Recognition of a cupin domain-containing protein by a nanobody

The surface that the nanobody covered on its target, a cupin domain-containing protein from Alphaproteobacteria, was assembled from strands, several loops and a short stretch of helix. It mixed aromatic and aliphatic side chains with histidines, arginines and other polar groups.

Target sequence: MRLPRFIVGWLCDALIGSVAARRRPDVTIGVRTATDYARPGSRLPAGEEPYLERWWVIPRNRWFNVYLHTIHRSDDDRALHDHPWANMSIVLAGGYLEHRHGQPPAERRPGDVVLRGATAAHRLEILDPRPCWTLFVTGRITRLWGFHCPRGWIPHTNFNARDELGLTQGCGEDQEVRP

Starting sequence of the 126-residue nanobody (VHH): DVQLVESGGGLVQAGGSLRLSCAASGFTISDSLMYWGRQAPGKGREWVSGIFWDEDNIAYASSVKGRFTISRDNAKNTLYLQMNNLKPEDTALYYCVKIDFYDGPYYFLDDEFDYWGQGTQVTVSS

This is the structural model for those sequences.
């Protein structure tokens, strides 16, 4: 489903022009950010590039949330991931390829509305020009989220665990079955 | 109103077993996302294992998978962690957490929005 261009224009003006232009993101996640740097109000270390920025469009609550995102970099391409809640995404500006199990990548462009169940696995490959701006609506938390590795599903905490060099393990040795 | 009380910690030899309990009050454990975390001396908090109200949504940190088992007893409103084949690196303060809100895919241990127990000490001697 795709929204008319004038509706997308209104959303961009209201969200990017009013919310994002007037205040810092509530959450900023970097390419190499440890969990501690993802805390609300934290700043990235000097020189670290953002991966995702999030504004809380409404006060956060346990029933549903509305986020404005910038996505500056593609998701980790080692595995598809799922979510802790059902979600809806509206592309406002930029675009991405959505990779899913057993399907060709879907190009998502401004105005595209995508509904996903919590268990729907994907990863996003961000297209130029960057960043991609999205309005992201979530339902209530219903599960732990994680990554779909060749050996099977693993929680995000395993996938994102860092070694002594600060590199994430991904699907790593801990999740592989020897042949 | 929400309270989490951990018990079952103690001193154990490497290779041994302990079962931790987390008694919950003020909410229904089967309607919540619950997890066990731990904090070793001088280290940050580490997520260990989580369970949501359906048993198909259970996960473990790679460091404990195959050795630890999370479970719950809804009638007693109690969360459990069975820890087998304990190693000295499992030495930590273990605590249970109720997640009331989950802000994003990369945020997990948020003490500003979660309810925490006081913890129970587990010490594994070599």
């Amino acid at each position: 489903m795709r929204l008319p261009r004038f509706i997308v224009g209104w959303l961009c003006d209201a969200l990017i022009g009013s919310v994002a232009a007037r205040r810092r993101p509530d959450v900023t996640i970097g390419v190499r950010t440890a969990t501690d740097y993802a805390r609300p109000g934290s700043r990235l270390p000097a020189g670290e590039e953002p991966y995702l920025e999030r504004w809380w469009v409404i006060p956060r609550n346990r029933w549903f949330n509305v986020y404005l995102h910038t996505i500056h970099r593609s998701d980790d391409d080692r595995a598809l991931h799922d979510h802790p809640w059902a979600n809806m995404s509206i592309v406002l500006a930029g675009g991405y390829l959505e990779h899913r199990h057993g399907q060709p990548p879907a190009e998502r462009r401004p105005g595209d509305v995508v509904l996903r169940g919590a268990t729907a696995a994907h990863r996003l490959e961000i297209l130029d020009p960057r960043p991609c701006w999205t309005l992201f609506v979530t339902g209530r938390i219903t599960r732990l989220w994680g990554f779909h590795c060749p050996r099977g599903w693993i929680p995000h905490t395993n996938f994102n665990a860092r070694d002594e060099l600060g590199l994430t393990q991904g699907c790593g040795e801990d999740q592989e079955v020897r042949p | 109103d929400v309270q989490l009380v951990e018990s079952g910690g103690g001193l154990v030899q490497a290779g041994g077993s302990l079962r931790l309990s987390c008694a919950a009050s003020g909410f229904t454990i089967s309607d919540s996302l619950m997890y066990w975390g731990r904090q070793a001396p001088g280290k940050g908090r580490e997520w260990v294992s989580g369970i949501f109200w359906d048993e198909d949504n259970i996960a473990y940190a790679s460091s404990v998978k195959g050795r630890f088992t999370i479970s719950r007893d809804n009638a007693k409103n109690t969360l459990y962690l069975q820890m087998n084949n304990l190693k000295p690196e499992d030495t930590a303060l273990y605590y249970c957490v109720k997640i009331d809100f989950y802000d994003g895919p990369y945020y997990f241990l948020d003490d500003e929005f979660d309810y925490w127990g006081q913890g129970t000490q587990v010490t594994v001697s070599s």

Residues were numbered sequentially along each chain, without an antibody numbering scheme. All structures, and every verdict on whether a mutation strengthened, weakened or preserved binding, were computed rather than measured. Each candidate was made from the running best and compared with it.

Taken alone, the G104W variant was predicted to bind far more tightly than the starting design. With glycine at this position in CDR3, the third binding loop, the nanobody had no well-defined placement on the target. The new tryptophan lay against target Leu52, His81, His83, Pro84, Trp85 and Trp145, hydrogen-bonded to His81 and made a backbone hydrogen bond to Arg54. Its broad indole ring probably supplied an anchor among these largely cyclic side chains, which glycine could not do. G104W was carried forward.

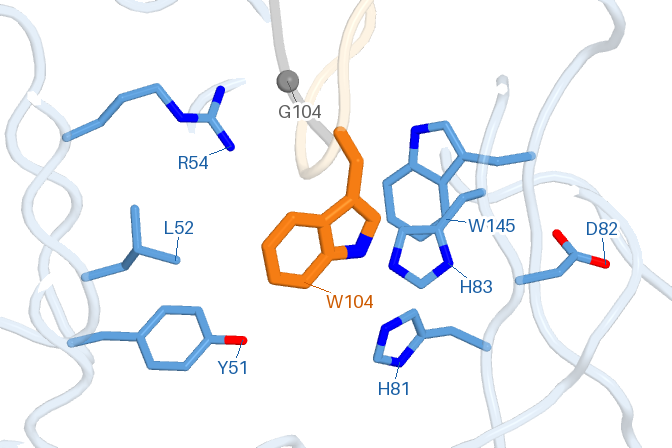
G104W, with the old residue in gray, the new side chain in orange and target residues, including Leu52, Arg54, His81, His83 and Trp145, in blue. The close-ups each come from a single predicted structure, whose polar contacts are dashed; the discussion ignores those that don't recur across predictions.

Under F52Y/L109R, predicted affinity went down. In the binder's CDR2, Tyr52 rested on target Arg143 and Leu144, as the phenylalanine had. In CDR3, Leu109 had lain against target Arg60, whereas Arg109 only grazed Thr35 and Asp36. The binder shifted, bringing its Trp53 onto target Arg140 and its Phe101 onto target Pro40. Repulsion between the new arginine and target Arg60 may have contributed, but the two mutations were not separated. Neither was kept.

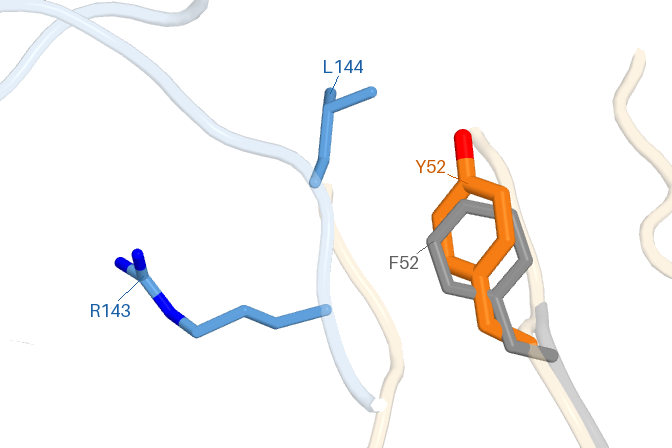
F52Y, with the old binder laid onto the new pose, beside target Arg143 and Leu144.

Following F101A/Y106E, the modelled complex was far less stable. In the running best, binder Phe101 contacted target Arg60, Asn61 and Asn65, while binder Tyr106 covered target Val27, Ile29 and Ala38. The candidate could no longer be placed reliably and was discarded. Removing one ring and offering a carboxylate to a nonpolar patch in place of the other were both plausible causes.

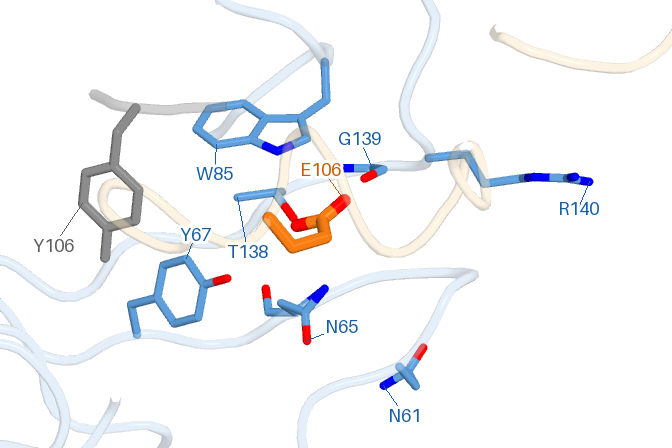
Y106E, laid onto the earlier design's pose, with target residues including Asn61, Asn65, Tyr67 and Trp85.

The computed interaction between the target and the D100N variant was essentially unaffected. Binder Asp100 had formed a salt bridge with target Arg62, and the neutral asparagine found no lasting partner. Elsewhere, binder Asp110 gained a salt bridge with target Arg39 and binder Phe113 met target Pro40, while binder Trp53 left target Thr142. The original ion pair thus seemed dispensable or readily offset. The running best remained the G104W design.

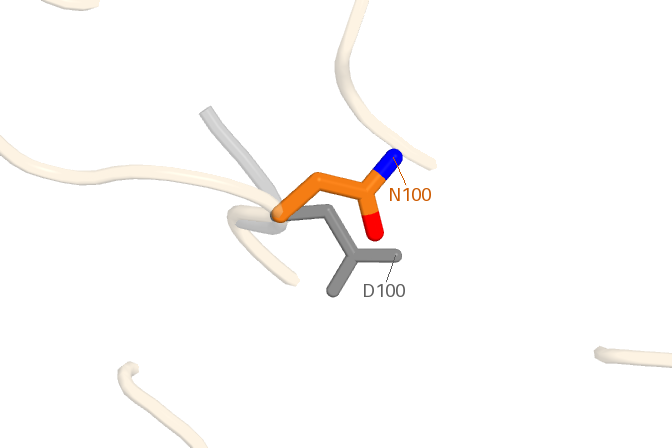
D100N, with the old binder laid onto the new pose and no target residue near enough to be drawn.

Once Y102N/D111S was introduced, the nanobody was predicted to become a far weaker binder. Its Tyr102 had nestled among target Pro84, Ile141, Leu144, Trp145 and His156, hydrogen-bonding to His156 and the backbone of Trp145. Binder Asp111 had made no persistent contact. The candidate had no dependable binding geometry and was dropped. Loss of the tyrosine was the likelier cause, since asparagine lacks its reach and surface, although that mutation was not tested alone.

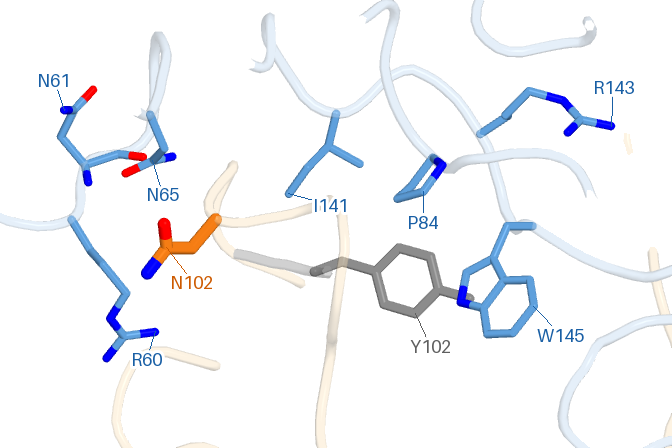
Y102N, laid onto the earlier design's pose, with target residues including Pro84, Ile141, Arg143 and Trp145.

The binder bearing D100Y/F108H was expected to stick to the target about as well as the running best. Its Tyr100 gave up the salt bridge to target Arg62 and found no steady replacement. Binder Phe108 had only brushed target Tyr37 and Ala38, whereas His108 formed a hydrogen bond with Ala38, backbone to backbone. New hydrogen bonds also joined binder Asn57 to the backbone of target Leu144, and binder Ser62 to target Asn158. These exchanges brought no evident net gain, and the pair was not adopted.

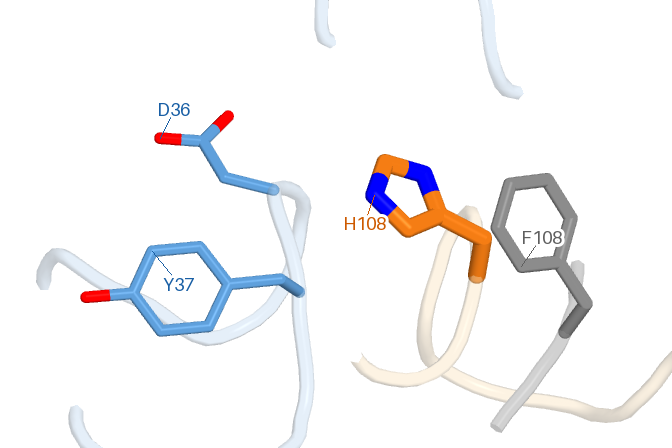
F108H beside target Asp36 and Tyr37.

On its own, the D110Y variant was predicted to bind less tightly than the running best. Binder Asp110, in CDR3, had no consistent partner in that design, while the tyrosine leaned on target Arg39 and Pro40. The added contacts did not explain the result. Losing a negative charge near an arginine-rich surface might have outweighed them, and the aspartate was retained.

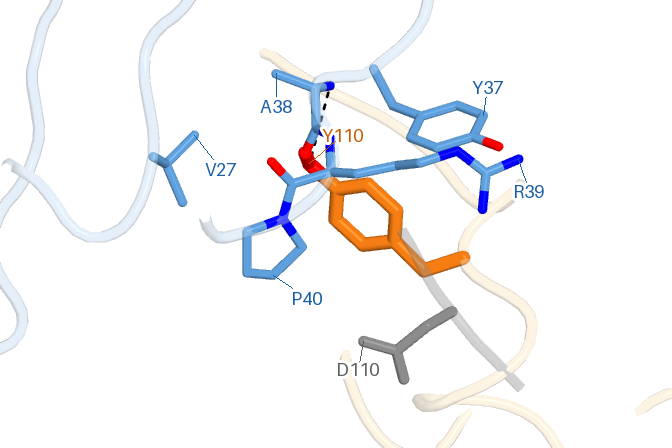
D110Y, with the old binder laid onto the new pose, near target Val27, Tyr37, Ala38, Arg39 and Pro40.

Under F101W/D103V, computed affinity fell sharply. Binder Asp103 had formed a salt bridge with target Arg54, hydrogen-bonded to Tyr67 and Trp85, and rested against Tyr67. Valine could reproduce none of this polar side-chain chemistry. Tryptophan may also have been too bulky for the place of binder Phe101 beside target Arg60, Asn61 and Asn65. The candidate found no convincing orientation and was rejected, with the blame unresolved.

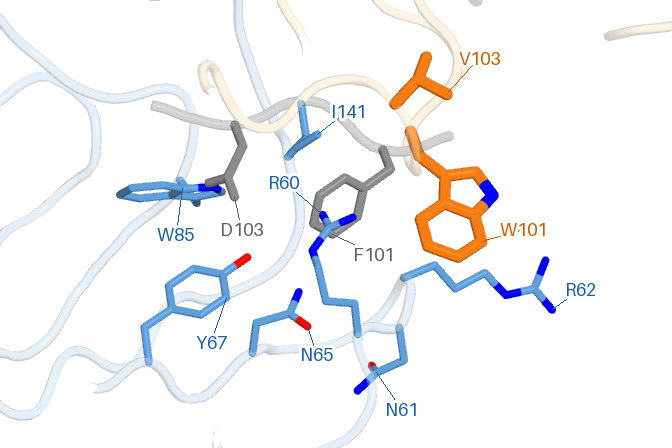
F101W/D103V with target residues including Arg60, Asn61, Asn65, Tyr67 and Trp85.

Following Y102K/F113L, the complex was predicted to be much less stable. The binder again lacked a reliable placement, and the pair was discarded. A flexible, charged lysine was presumably a poor substitute for the binder's tyrosine ring among target Pro84, Ile141, Leu144, Trp145 and His156. Binder Phe113 had contacted target Arg60 and Asn61, so its replacement could also have played a part.

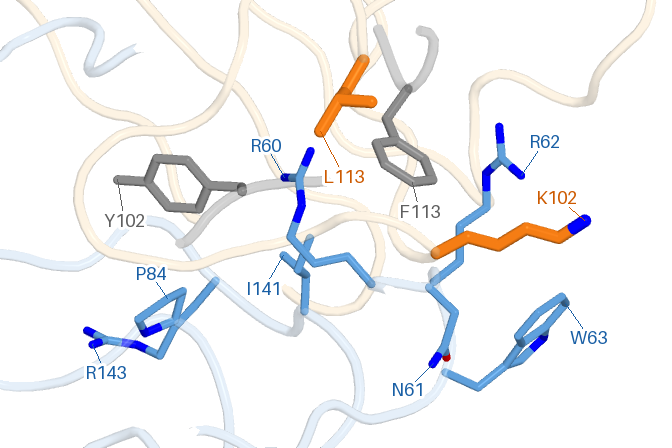
Y102K/F113L, laid onto the earlier design's pose, with target residues including Arg60, Asn61, Pro84 and Ile141.

The modelled interaction between the target and the F113D variant was about as favorable as before. The aspartate gave up the phenylalanine's contacts with target Arg60 and Asn61 and made no stable ones of its own. This suggested that binder Phe113 contributed little, and pointed to Y102K as the main liability in the preceding candidate. The running best was unchanged.

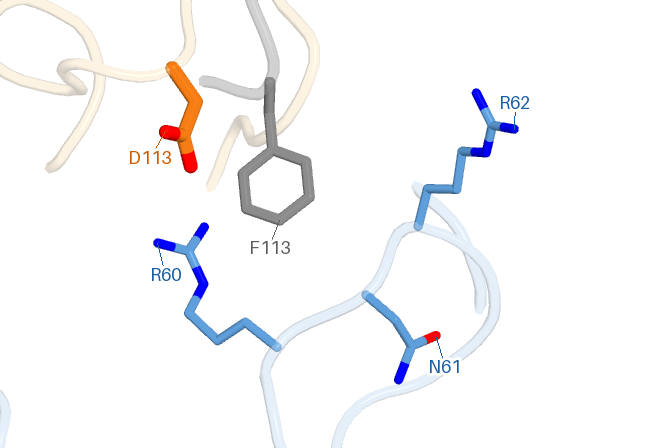
F113D beside target Arg60, Asn61 and Arg62.

Once W53I/Y106D was introduced, the nanobody became a weaker binder in the predictions. Its Trp53 had lain on target Ile141 and Thr142, but isoleucine scarcely reached Thr142. Binder Asp106 abandoned target Val27, Ile29 and Ala38 for a glancing contact with Thr35. As the pose moved, binder Tyr102 lost its packing against target Leu144 and His156, as did binder Asp103 against target Tyr67. One or both of the replaced rings may therefore have helped seat the central residues of CDR3. Both rings were retained.

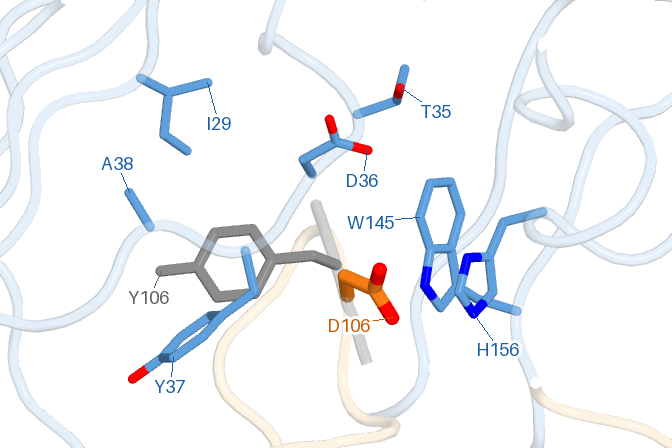
Y106D with target residues including Ile29, Thr35, Asp36, Tyr37 and Ala38.

The binder bearing F52L/I58K was predicted to stick to the target far better than the running best. Binder Leu52 contacted target Thr142 and Arg143, where phenylalanine had met Arg143 and Leu144. Binder Lys58 just reached target Leu144, whereas isoleucine had made no regular contact. The pose shifted, and binder Asp103 gained a salt bridge with target Arg60, while binder Phe101 and Phe113 met target Trp56 and Pro40, respectively. Binder Trp53 left target Thr142. The smaller leucine may have allowed better seating, but neither mutation could be credited alone. Both joined G104W in the running best.

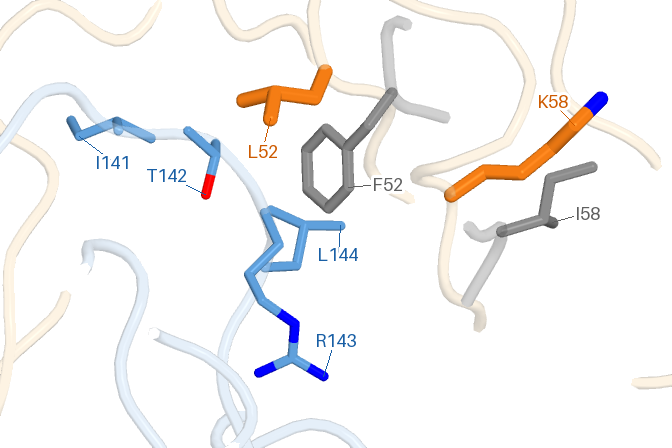
F52L/I58K beside target Ile141, Thr142, Arg143 and Leu144.

Taken alone, the Y107F variant was expected to bind far less tightly than the new running best. Binder Tyr107 had lain against target His156 and Thr157 in the helix, and phenylalanine kept only His156. Binder Leu33 also lost contact with target Leu144, and binder Phe108 with target Arg39, while binder Asp103 lost its backbone hydrogen bond to target Trp145. Since only a hydroxyl group had been removed, that group probably helped position the loop, although no direct hydrogen bond from it to the target was identified. The tyrosine stayed.

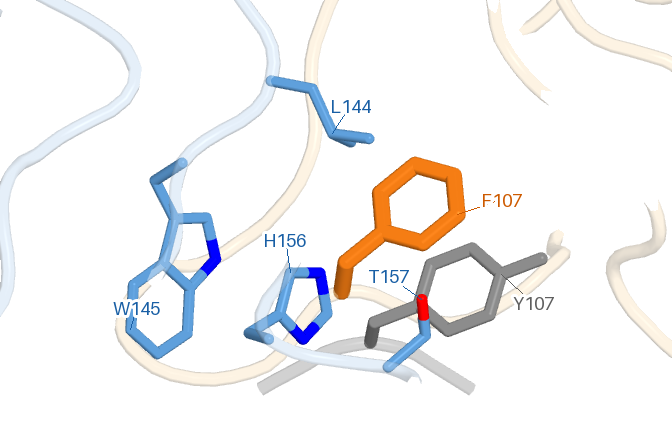
Y107F with target Leu144, Trp145, His156 and Thr157.

Under L52F/F101M, predicted affinity dropped steeply. The binder's restored Phe52 touched target Arg143 but not Thr142. Binder Met101 kept target Arg60 but lost Pro40 and Trp56. Binder Trp53 regained target Thr142 and binder Tyr102 gained a hydrogen bond to target Trp145, yet the backbone bond from binder Asp103 to that tryptophan again disappeared. Either added bulk in CDR2 or the loss of a flat ring in CDR3 could have disturbed the fit, and the pair was rejected.

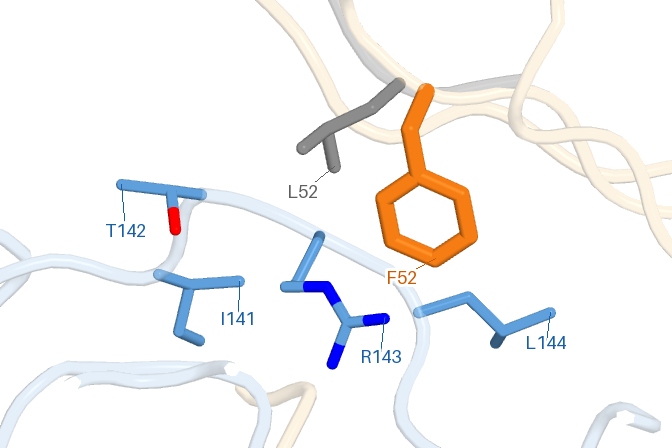
L52F beside target Ile141, Thr142, Arg143 and Leu144.

Following G50S/F108K, the modelled complex was more stable. In CDR2, binder Gly50 had hardly reached target Leu144, whereas serine sat against it, perhaps filling a small gap. Binder Lys108 lay on target Tyr37, replacing the phenylalanine's contacts with Ala38, Arg39 and Pro40. A lysine's long chain can pair well with an aromatic ring, though the two contributions were not isolated. The pair was kept, even though binder Phe101 lost target Trp56 and binder Phe113 lost target Pro40.

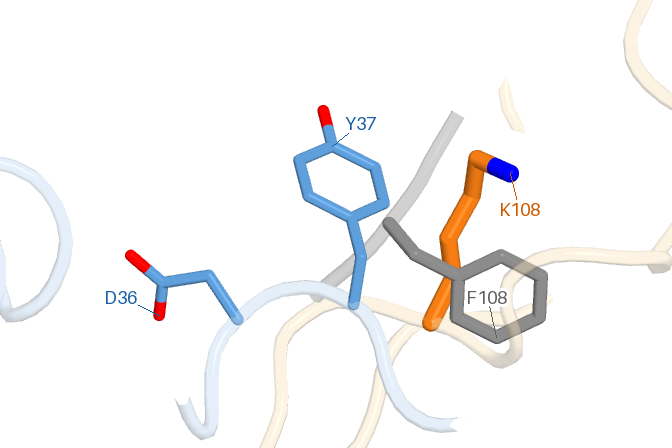
F108K, with the old binder laid onto the new pose, beside target Asp36 and Tyr37.

The best design overall carried G50S/F52L/I58K/G104W/F108K. It had a confidently modelled interface and was predicted to bind far better than the starting nanobody.

Final sequence: DVQLVESGGGLVQAGGSLRLSCAASGFTISDSLMYWGRQAPGKGREWVSSILWDEDNKAYASSVKGRFTISRDNAKNTLYLQMNNLKPEDTALYYCVKIDFYDWPYYKLDDEFDYWGQGTQVTVSS

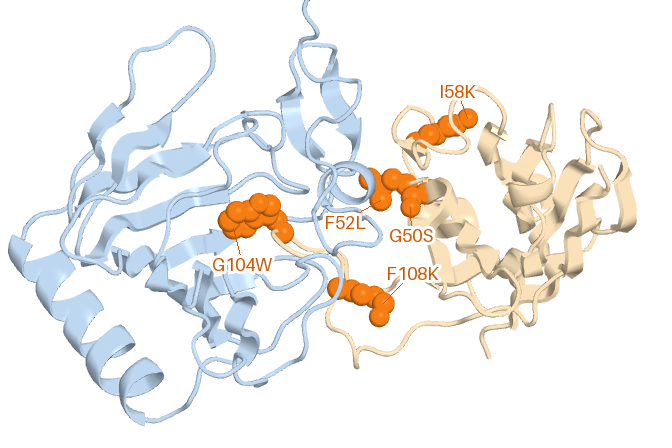
The whole final complex, with the target in pale blue, the binder in pale orange and the side chains that differ from the start as orange spheres.

The predictions favored a binder whose interface was carried by an aromatic-rich CDR3. Its Trp104 belonged among target His81, His83, Pro84, Trp85 and Trp145, and its Tyr107, hydroxyl included, beside target His156. Single mutations supported both choices. Paired mutations further suggested a need for a hydrogen-bonding ring at binder position 102, a carboxylate at 103 facing target Arg54, phenylalanine at 101 and an aromatic residue at 106 over target Val27 and Ile29. Along the target loop from Ile141 to Leu144, the favored binder presented Ser50, Leu52 and Trp53, the first two having arrived together with Lys108 and Lys58, respectively. Its framework residues Trp47, Tyr60 and Ser62 extended the contact to the target helix.

Binder positions 100 and 113 tolerated some change. The predictions disfavored candidates that stripped the central CDR3 rings, replaced Asp103 with a nonpolar residue, put an acid at 106 or traded Asp110 for tyrosine. An added peripheral contact was no guarantee of tighter predicted binding.